The target is a BrnT family toxin from Hyphomicrobiales, or possibly one domain of it. Its binding site combines an exposed loop, neighbouring strands, the amino terminus and a helix near the far end of the chain. The binder is a nanobody, numbered sequentially along its chain. All structures and binding effects described here are computed, not measured.

Target sequence: MYFEWDEHKRLRNLEIHLIDFEDAARVFDAPYLKMRSDRGEETRFVAIGVLKGIEIAVVYTERQEACRIISARRARVNERTEYHEALKGSASERPD

Starting nanobody: EVQLVESGGGLVQAGGSLRLSCVASGITISGRSMAWYRQPPGNERDWVATIGRYSTYYADSVKGRFTVSRDNAKNTLYLQMNSLEPEDTATYYCWDNFKQIWGQGTLVTVSS

Backbone model:
Amino acid sequence: MYFEWDEHKRLRNLEIHLIDFEDAARVFDAPYLKMRSDRGEETRFVAIGVLKGIEIAVVYTERQEACRIISARRARVNERTEYHEALKGSASERPD
Amino acid sequence: EVQLVESGGGLVQAGGSLRLSCVASGITISGRSMAWYRQPPGNERDWVATIGRYSTYYADSVKGRFTVSRDNAKNTLYLQMNSLEPEDTATYYCWDNFKQIWGQGTLVTVSS
């Protein structure tokens, strides 16, 4: 599996959220919570995971051989709560 | 159709070793976050280990005894289990988090 994105969106996401998609992709290297997005014209997902000690939300779509990253931001309070409950402390205490 | 098929479970004496395999079809495991979970008899399914492209992660109860690995050419995930204890008795499952797919499981019984 490899990662892809629109370069213009990567640069804008870095400007707005201070998260590079190259770094956000590392969320998929560890345990993470997968959620379905409510708002896409196409099926979209959100991965909640930890990047450098901070819970982030990565919005993505599935391609045959790729994960296409659409945006990355800090996780909201309810998303962080769901992440820790779903992983029962295994990811938040271990991945580092 | 995506399938994960575990094998290699069995009966082993405490202190022994066992290697589990998980053969994947319908997905390519290279560069994916893949995991092992286990379900002890009468208990909930517990996380054991995760392997990503760059890193591996282990539950505290198995660190130093278990090693997760993969063979991309065979599309197969492995769990090497050493210094087995009776508390390691469980059905072991492989898991693809990206597609959220479980294998059927393979039973490991560790006797005293």
């Amino acid at each position: 599996m490899y990662f892809e994105w629109d370069e213009h969106k990567r640069l804008r996401n870095l400007e707005i959220h201070l998260i590079d998609f190259e770094d956000a992709a590392r969320v998929f290297d560890a345990p993470y919570l997968k959620m379905r997005s409510d708002r896409g014209e196409e099926t979209r997902f959100v991965a909640i995971g930890v990047l450098k000690g901070i819970e982030i939300a990565v919005v993505y779509t599935e391609r045959q051989e790729a994960c296409r990253i659409i945006s990355a931001r800090r996780a909201r309070v309810n998303e962080r709560t769901e992440y820790h409950e779903a992983l029962k402390g295994s990811a938040s205490e271990r991945p580092d | 159709e995506v399938q994960l098929v575990e094998s290699g479970g069995g009966l082993v004496q405490a202190g022994g070793s066992l290697r589990l395999s998980c053969v994947a079809s319908g997905i390519t495991i290279s560069g994916r976050s893949m995991a092992w979970y286990r379900q002890p008899p009468g208990n909930e399914r517990d996380w054991v280990a995760t392997i990503g492209r760059y890193s591996t992660y282990y539950a505290d109860s198995v660190k130093g005894r278990f090693t997760v690995s993969r063979d991309n050419a065979k599309n197969t995930l492995y769990l090497q289990m050493n210094s087995l204890e009776p508390e390691d008795t469980a059905t072991y499952y492989c898991w693809d988090n990206f597609k959220q797919i479980w294998g059927q499981g393979t039973l490991v019984t560790v006797s005293s």

At the outset, the nanobody's CDR2 hydrogen-bonds to target Asp29, while framework Trp47 rests against target Pro31 and Ser90. In CDR3, Asn97 meets target Tyr32, Lys99 pairs with target Glu62, and Gln100 lies along target Lys34. Binder Phe98 sits among target Met1, Phe28, Tyr60, Glu62 and Cys67. Each trial alters the template, meaning the best nanobody so far, and is compared with it.

With isoleucine in place of both Thr50 and Asn97, predicted binding deteriorates sharply. In the template, Thr50 touches target Pro31 and Asn97 hydrogen-bonds to the backbone of target Tyr32. Isoleucine cannot supply that side-chain bond, but the variant has no reliable placement on the target, and either substitution could be responsible.

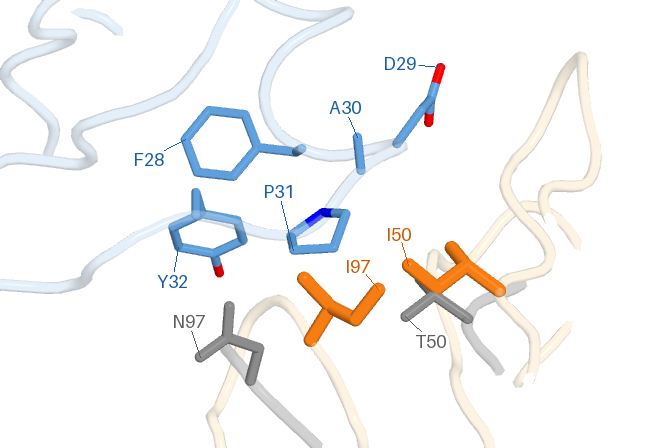
Isoleucines in place of Thr50 and Asn97 near target Pro31 and Tyr32, with old side chains gray, new ones orange and target residues blue. Here and below, any dashes link polar atoms that lie close in one sampled model; only those that persist from model to model count as bonds in the text.

Aspartate in place of Gly31, with asparagine in place of Ser33, weakens predicted affinity. Position 31 still only grazes target Met1. Asn33 does more than the serine, bonding to the backbone of target Phe28 and Ala30 and touching Tyr32. However, binder Ser30 loses its backbone bond to target Met1, and binder Phe98 leaves target Phe28. The new bonds apparently fail to repay these losses.

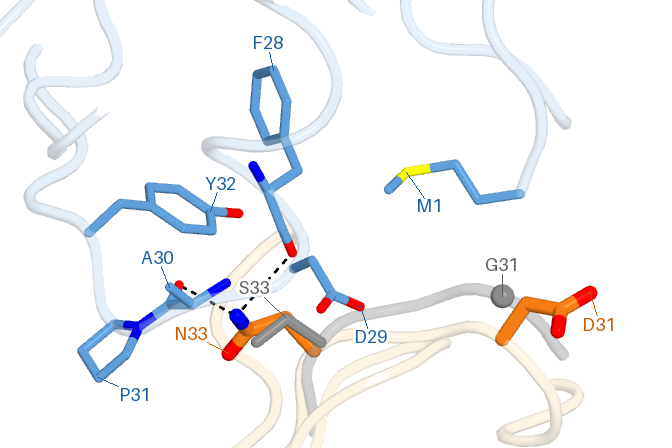
Aspartate in place of Gly31 and asparagine in place of Ser33, with target Met1 and Phe28 to Tyr32.

The binder is next changed by histidine in place of Lys99, and the model projects severe impairment. The salt bridge to target Glu62 disappears, and histidine, shorter and mostly neutral, finds no lasting partner. The nanobody moves, bringing Trp47 to target Leu87 but loosening its hold on target Met1 and Asp29. This suggests that the charge pair helps position the whole binder.

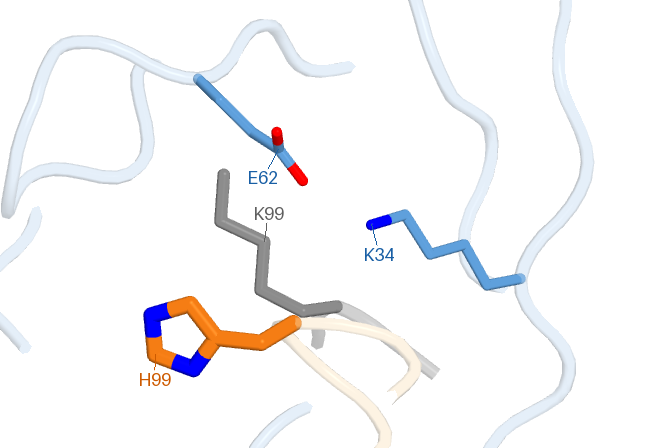
Histidine in place of Lys99, with target Lys34 and Glu62.

Given lysine in place of Arg53 and tyrosine in place of Lys99, the model expects diminished binding. Lys53 keeps the backbone bond to target Asp29 but lacks arginine's bond to target Met1. Tyr99 gives up the salt bridge, instead leaning on target Glu62 and bonding to the backbone of Gln64, perhaps a partial compensation. As the complex rearranges, binder Ser30 and Ser55 each lose a hydrogen bond.

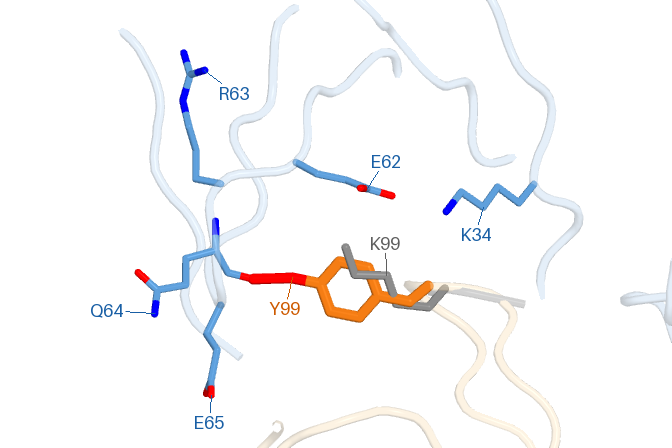
Tyrosine in place of Lys99, with target Lys34 and Glu62 to Glu65.

Alanine in place of Arg53, together with tyrosine in place of Phe98, produces much weaker modelled binding and no dependable complex. Alanine cannot reach the backbone of target Met1 as arginine does. Tyrosine adds a hydroxyl to a closely surrounded ring, where it may lack room or a partner. The two effects cannot be separated.

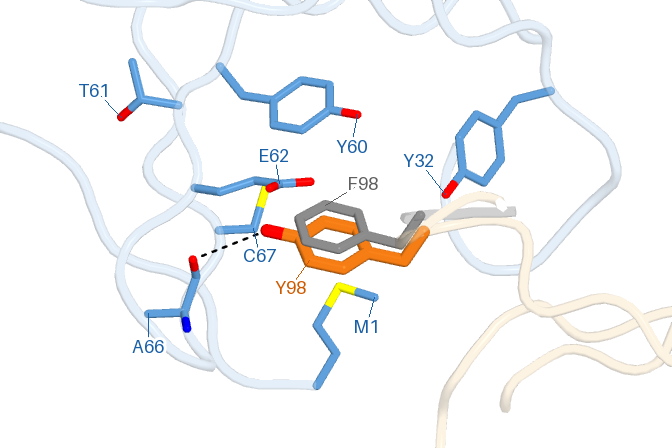
Tyrosine in place of Phe98, among target Met1, Tyr32, Tyr60, Glu62 and Cys67.

After tyrosine is put in place of both Ser33 and Gln100, predicted binding deteriorates greatly. Ser33 skims the target loop around Asp29, and Gln100 lies against target Lys34. Two bulky rings may crowd these positions, although the variant's placement is too uncertain to show it.

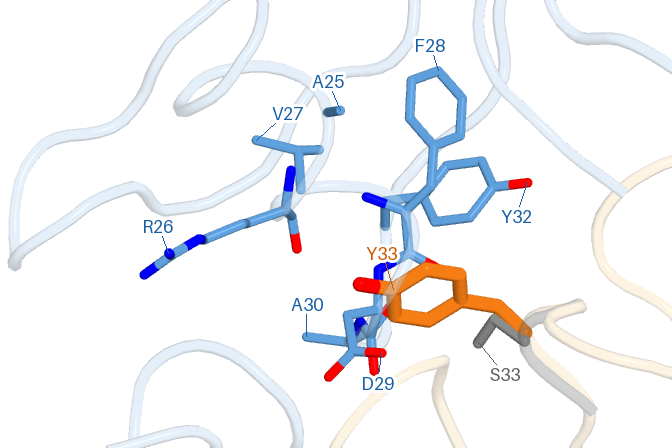
Tyrosine in place of Ser33, overlaid on the template's pose beside target Ala25 to Ala30 and Tyr32.

Proline in place of Lys99 greatly weakens predicted affinity and leaves the binding mode unresolved. Proline cannot form the salt bridge with target Glu62. Its ring may also distort the backbone next to binder Phe98, which hydrogen-bonds to target Tyr32 and Lys34.

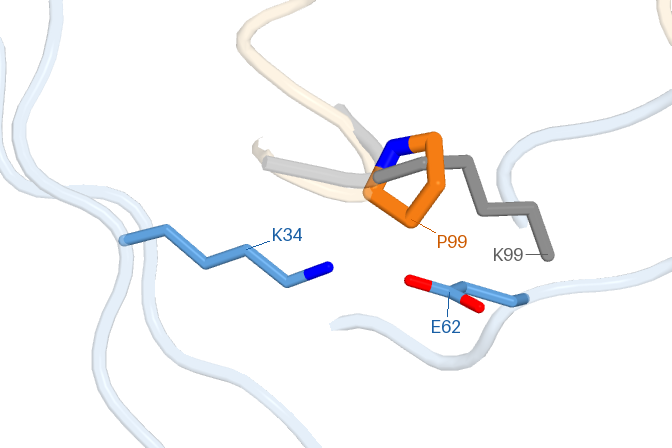
Proline in place of Lys99, overlaid on the template's pose with target Lys34 and Glu62.

With asparagine in place of Tyr54, what follows in the model is impaired binding. Tyrosine lies against target Asp29 and makes a backbone hydrogen bond to it, whereas asparagine keeps no stable contact. The nanobody resettles, and its Arg53 and Ser55 lose backbone bonds to that aspartate. Arg53 now rests against it but also approaches the like charge of target Arg26. The aromatic ring probably helps seat CDR2.

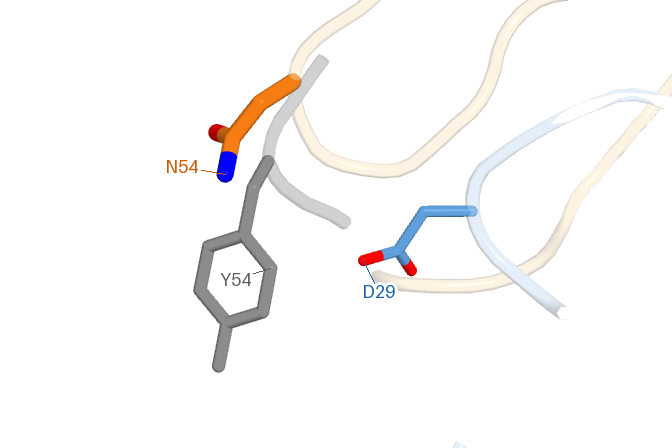
Asparagine in place of Tyr54, beside target Asp29.

Given glutamate in place of Gly52 and arginine in place of Lys99, expected binding is greatly diminished, and no credible arrangement emerges. Gly52 lies just beside target Asp29, so glutamate could bring both crowding and repulsion. Arginine retains the charge that pairs with target Glu62, but this trial cannot show whether it is tolerated alone.

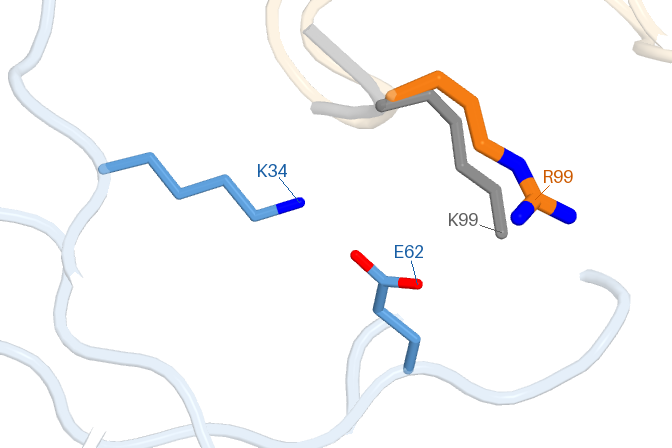
Arginine in place of Lys99, overlaid on the template's pose with target Lys34 and Glu62.

Glutamate in place of Ser33 produces far weaker predicted binding, with no trustworthy placement. The serine makes only glancing contact with target Phe28, Asp29, Ala30 and Tyr32. A longer, negative side chain is probably ill suited to a spot lined with backbone carbonyls and an aspartate.

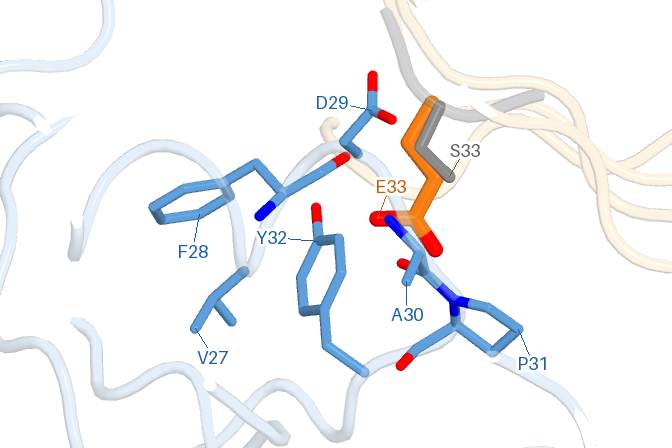
Glutamate in place of Ser33, overlaid on the template's pose beside target Val27 to Tyr32.

With threonine in place of Ser55 and leucine in place of Tyr57, predicted binding improves, and this variant becomes the template. Threonine retains the hydroxyl and both hydrogen bonds to target Asp29. Where tyrosine covers target Ala30 and Pro31, leucine spans Pro31 and Ala91, linking loop and helix. That nonpolar fit may help, but neither substitution is tested alone.

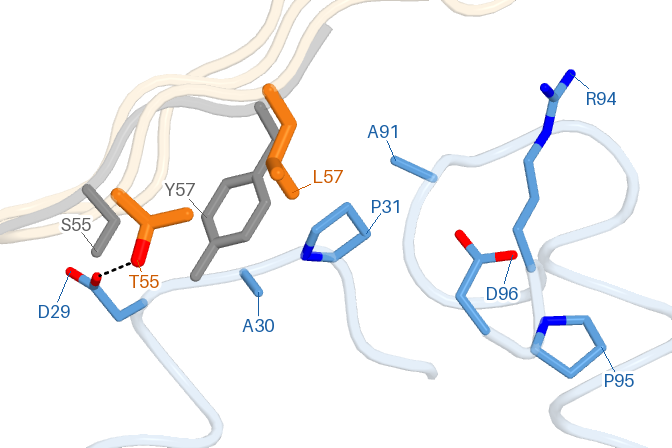
Threonine in place of Ser55 and leucine in place of Tyr57, with target Asp29, Ala30, Pro31 and Ala91.

On this template, asparagine in place of Tyr54 weakens predicted affinity severely. The tyrosine here touches target Arg26 as well as Asp29, and asparagine holds neither. The binder is displaced, losing backbone bonds from Arg53 and Thr55 to target Asp29 and from Ser30 to target Met1. Again the ring appears to support its neighbours.

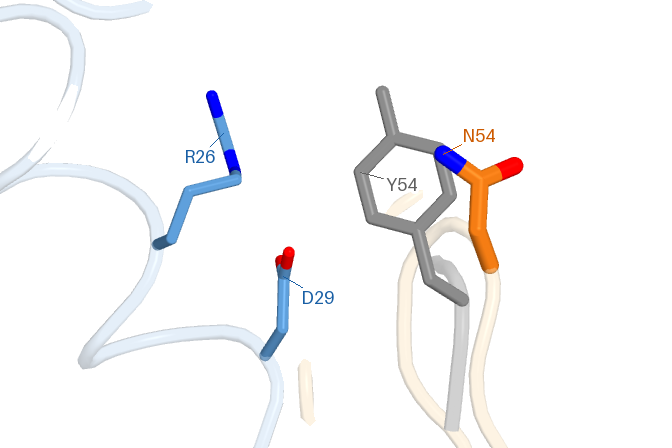
Asparagine in place of Tyr54, with target Arg26 and Asp29.

The binder is then changed by aspartate in place of Asn97. What follows is a large predicted impairment, without a well-defined complex. The two side chains are nearly the same shape, but aspartate is charged and cannot donate a hydrogen bond. The backbone of target Tyr32 therefore seems to need the neutral amide.

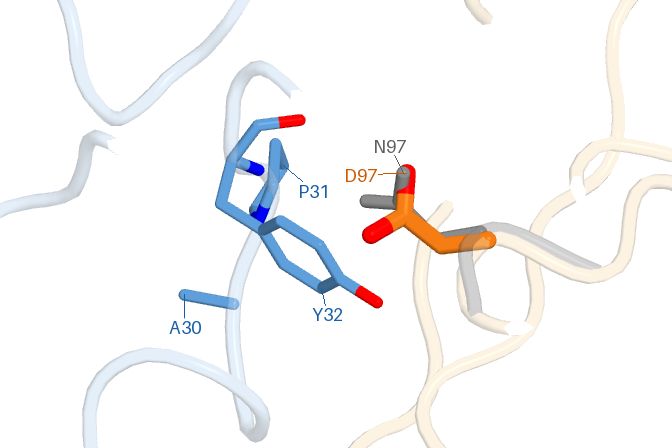
Aspartate in place of Asn97, overlaid on the template's pose with target Ala30, Pro31 and Tyr32.

Given lysine in place of Ser33 and phenylalanine in place of Thr50, the model expects greatly diminished binding and cannot settle on an orientation. Both original residues are small and face the target loop, Ser33 near Asp29 and Thr50 against Pro31. Added bulk at either may outweigh any attraction between lysine and the aspartate.

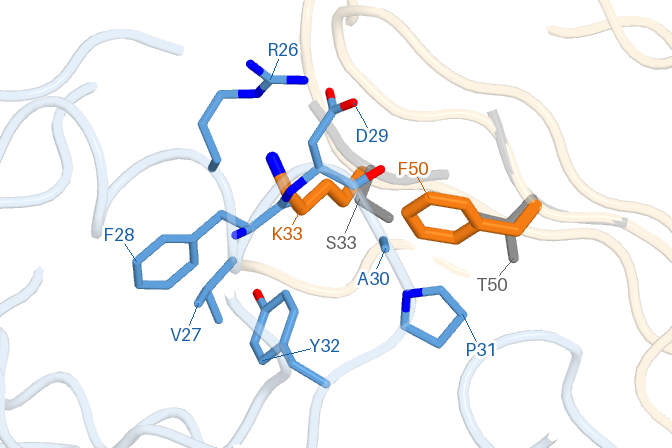
Lysine in place of Ser33 and phenylalanine in place of Thr50, overlaid on the template's pose beside target Arg26 to Tyr32.

Glutamate in place of Tyr54, with methionine in place of Asn97, produces much weaker computed binding and an uncertain placement. The first exchanges the ring beside target Asp29 for a like charge. The second removes the amide that bonds to target Tyr32. Either could explain the result.

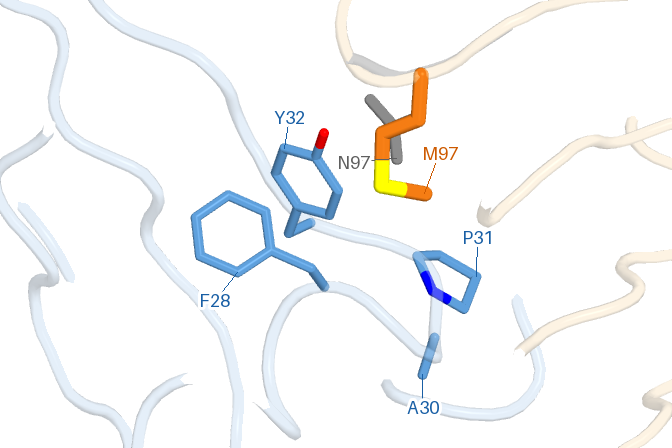
Methionine in place of Asn97, overlaid on the template's pose with target Phe28, Ala30, Pro31 and Tyr32.

After valine is put in place of Ser33, predicted binding improves, and the substitution joins the template. Where serine only brushes the loop, valine nestles against target Asp29, Ala30, Pro31 and Tyr32. The nanobody reseats itself, and its Arg53 gains close contact, a salt bridge and a bond between backbones with target Asp29. The price is the bonds from binder Ser30 and Arg53 to target Met1, and binder Thr50's contact with target Pro31. A compact, nonpolar side chain seems to fill a space that the larger or more polar replacements suit poorly.

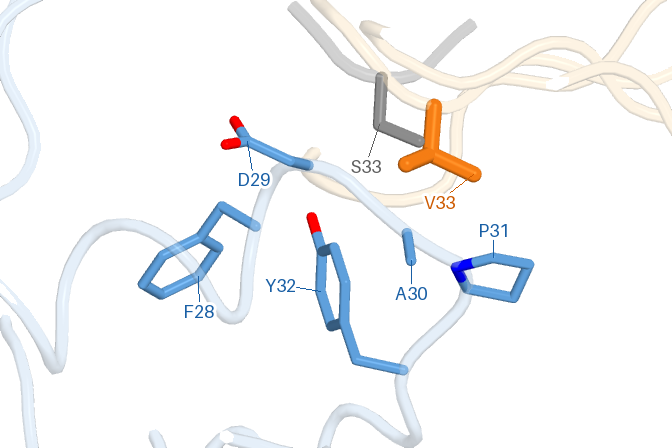
Valine in place of Ser33, beside target Phe28 to Tyr32.

Tryptophan in place of Arg32 greatly weakens predicted affinity, leaving no convincing complex. The arginine has only marginal contact with target Met1, so lost contacts do not explain the result. The large ring might disturb the shape of CDR1.

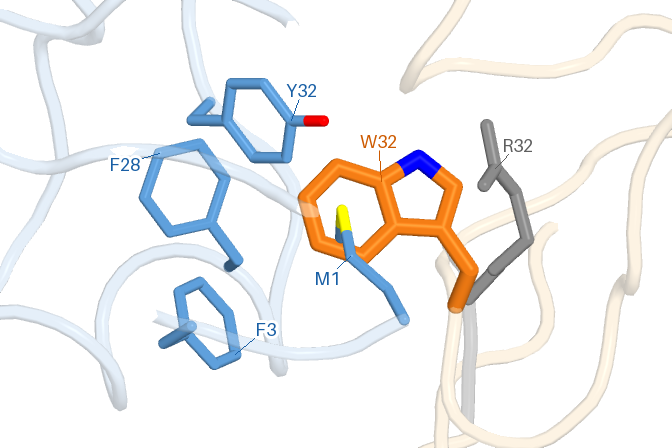
Tryptophan in place of Arg32, overlaid on the template's pose with target Met1, Phe3, Phe28 and Tyr32.

With isoleucine in place of Leu57 and methionine in place of Gln100, what follows is severe impairment of modelled binding, with no reliable orientation. Leu57 by now only grazes target Pro31, while Gln100 still lies along target Lys34. Altered branching or loss of the amide could matter, but the contacts do not identify a cause.

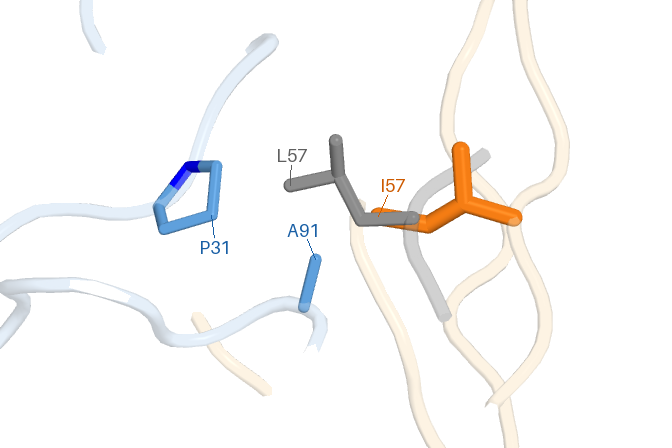
Isoleucine in place of Leu57, with target Pro31 and Ala91.

The best design overall carries valine in place of Ser33, threonine in place of Ser55 and leucine in place of Tyr57. It is predicted to bind far better than the starting nanobody, through a confidently modelled interface.

Final nanobody: EVQLVESGGGLVQAGGSLRLSCVASGITISGRVMAWYRQPPGNERDWVATIGRYTTLYADSVKGRFTVSRDNAKNTLYLQMNSLEPEDTATYYCWDNFKQIWGQGTLVTVSS

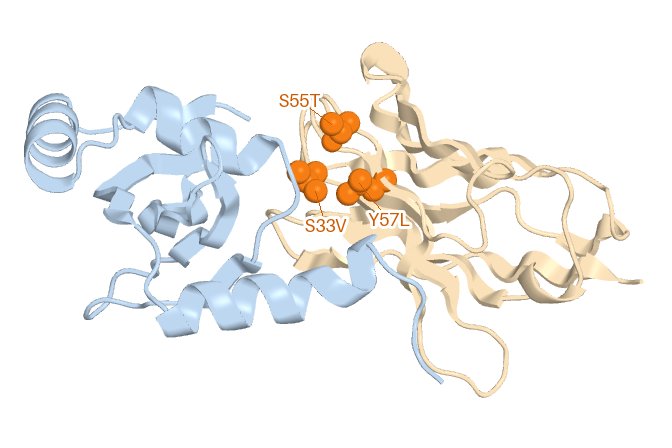
The whole final complex, with the target pale blue, the binder pale orange and side chains that differ from the start as orange spheres.

For this target, the predictions favor a small, nonpolar residue at binder position 33 against the target loop from Asp29 to Tyr32, with binder Arg53 pairing with the aspartate. In CDR3 they favor an amide at 97 for the backbone of target Tyr32, and lysine at 99 for target Glu62. The interface also rests on binder Phe98 among the target's strands and amino terminus, Gln100 along target Lys34, and Trp47 against target Gly89 to Ala91, although none of these is varied alone. Binder Tyr54 and the Thr55 and Leu57 pair are worth retaining, even though they are not principal contacts in the final model. The predictions argue against long or charged side chains at 33, a negative charge at 97, tryptophan at 32, and giving up either the ring at 54 or the salt bridge at 99.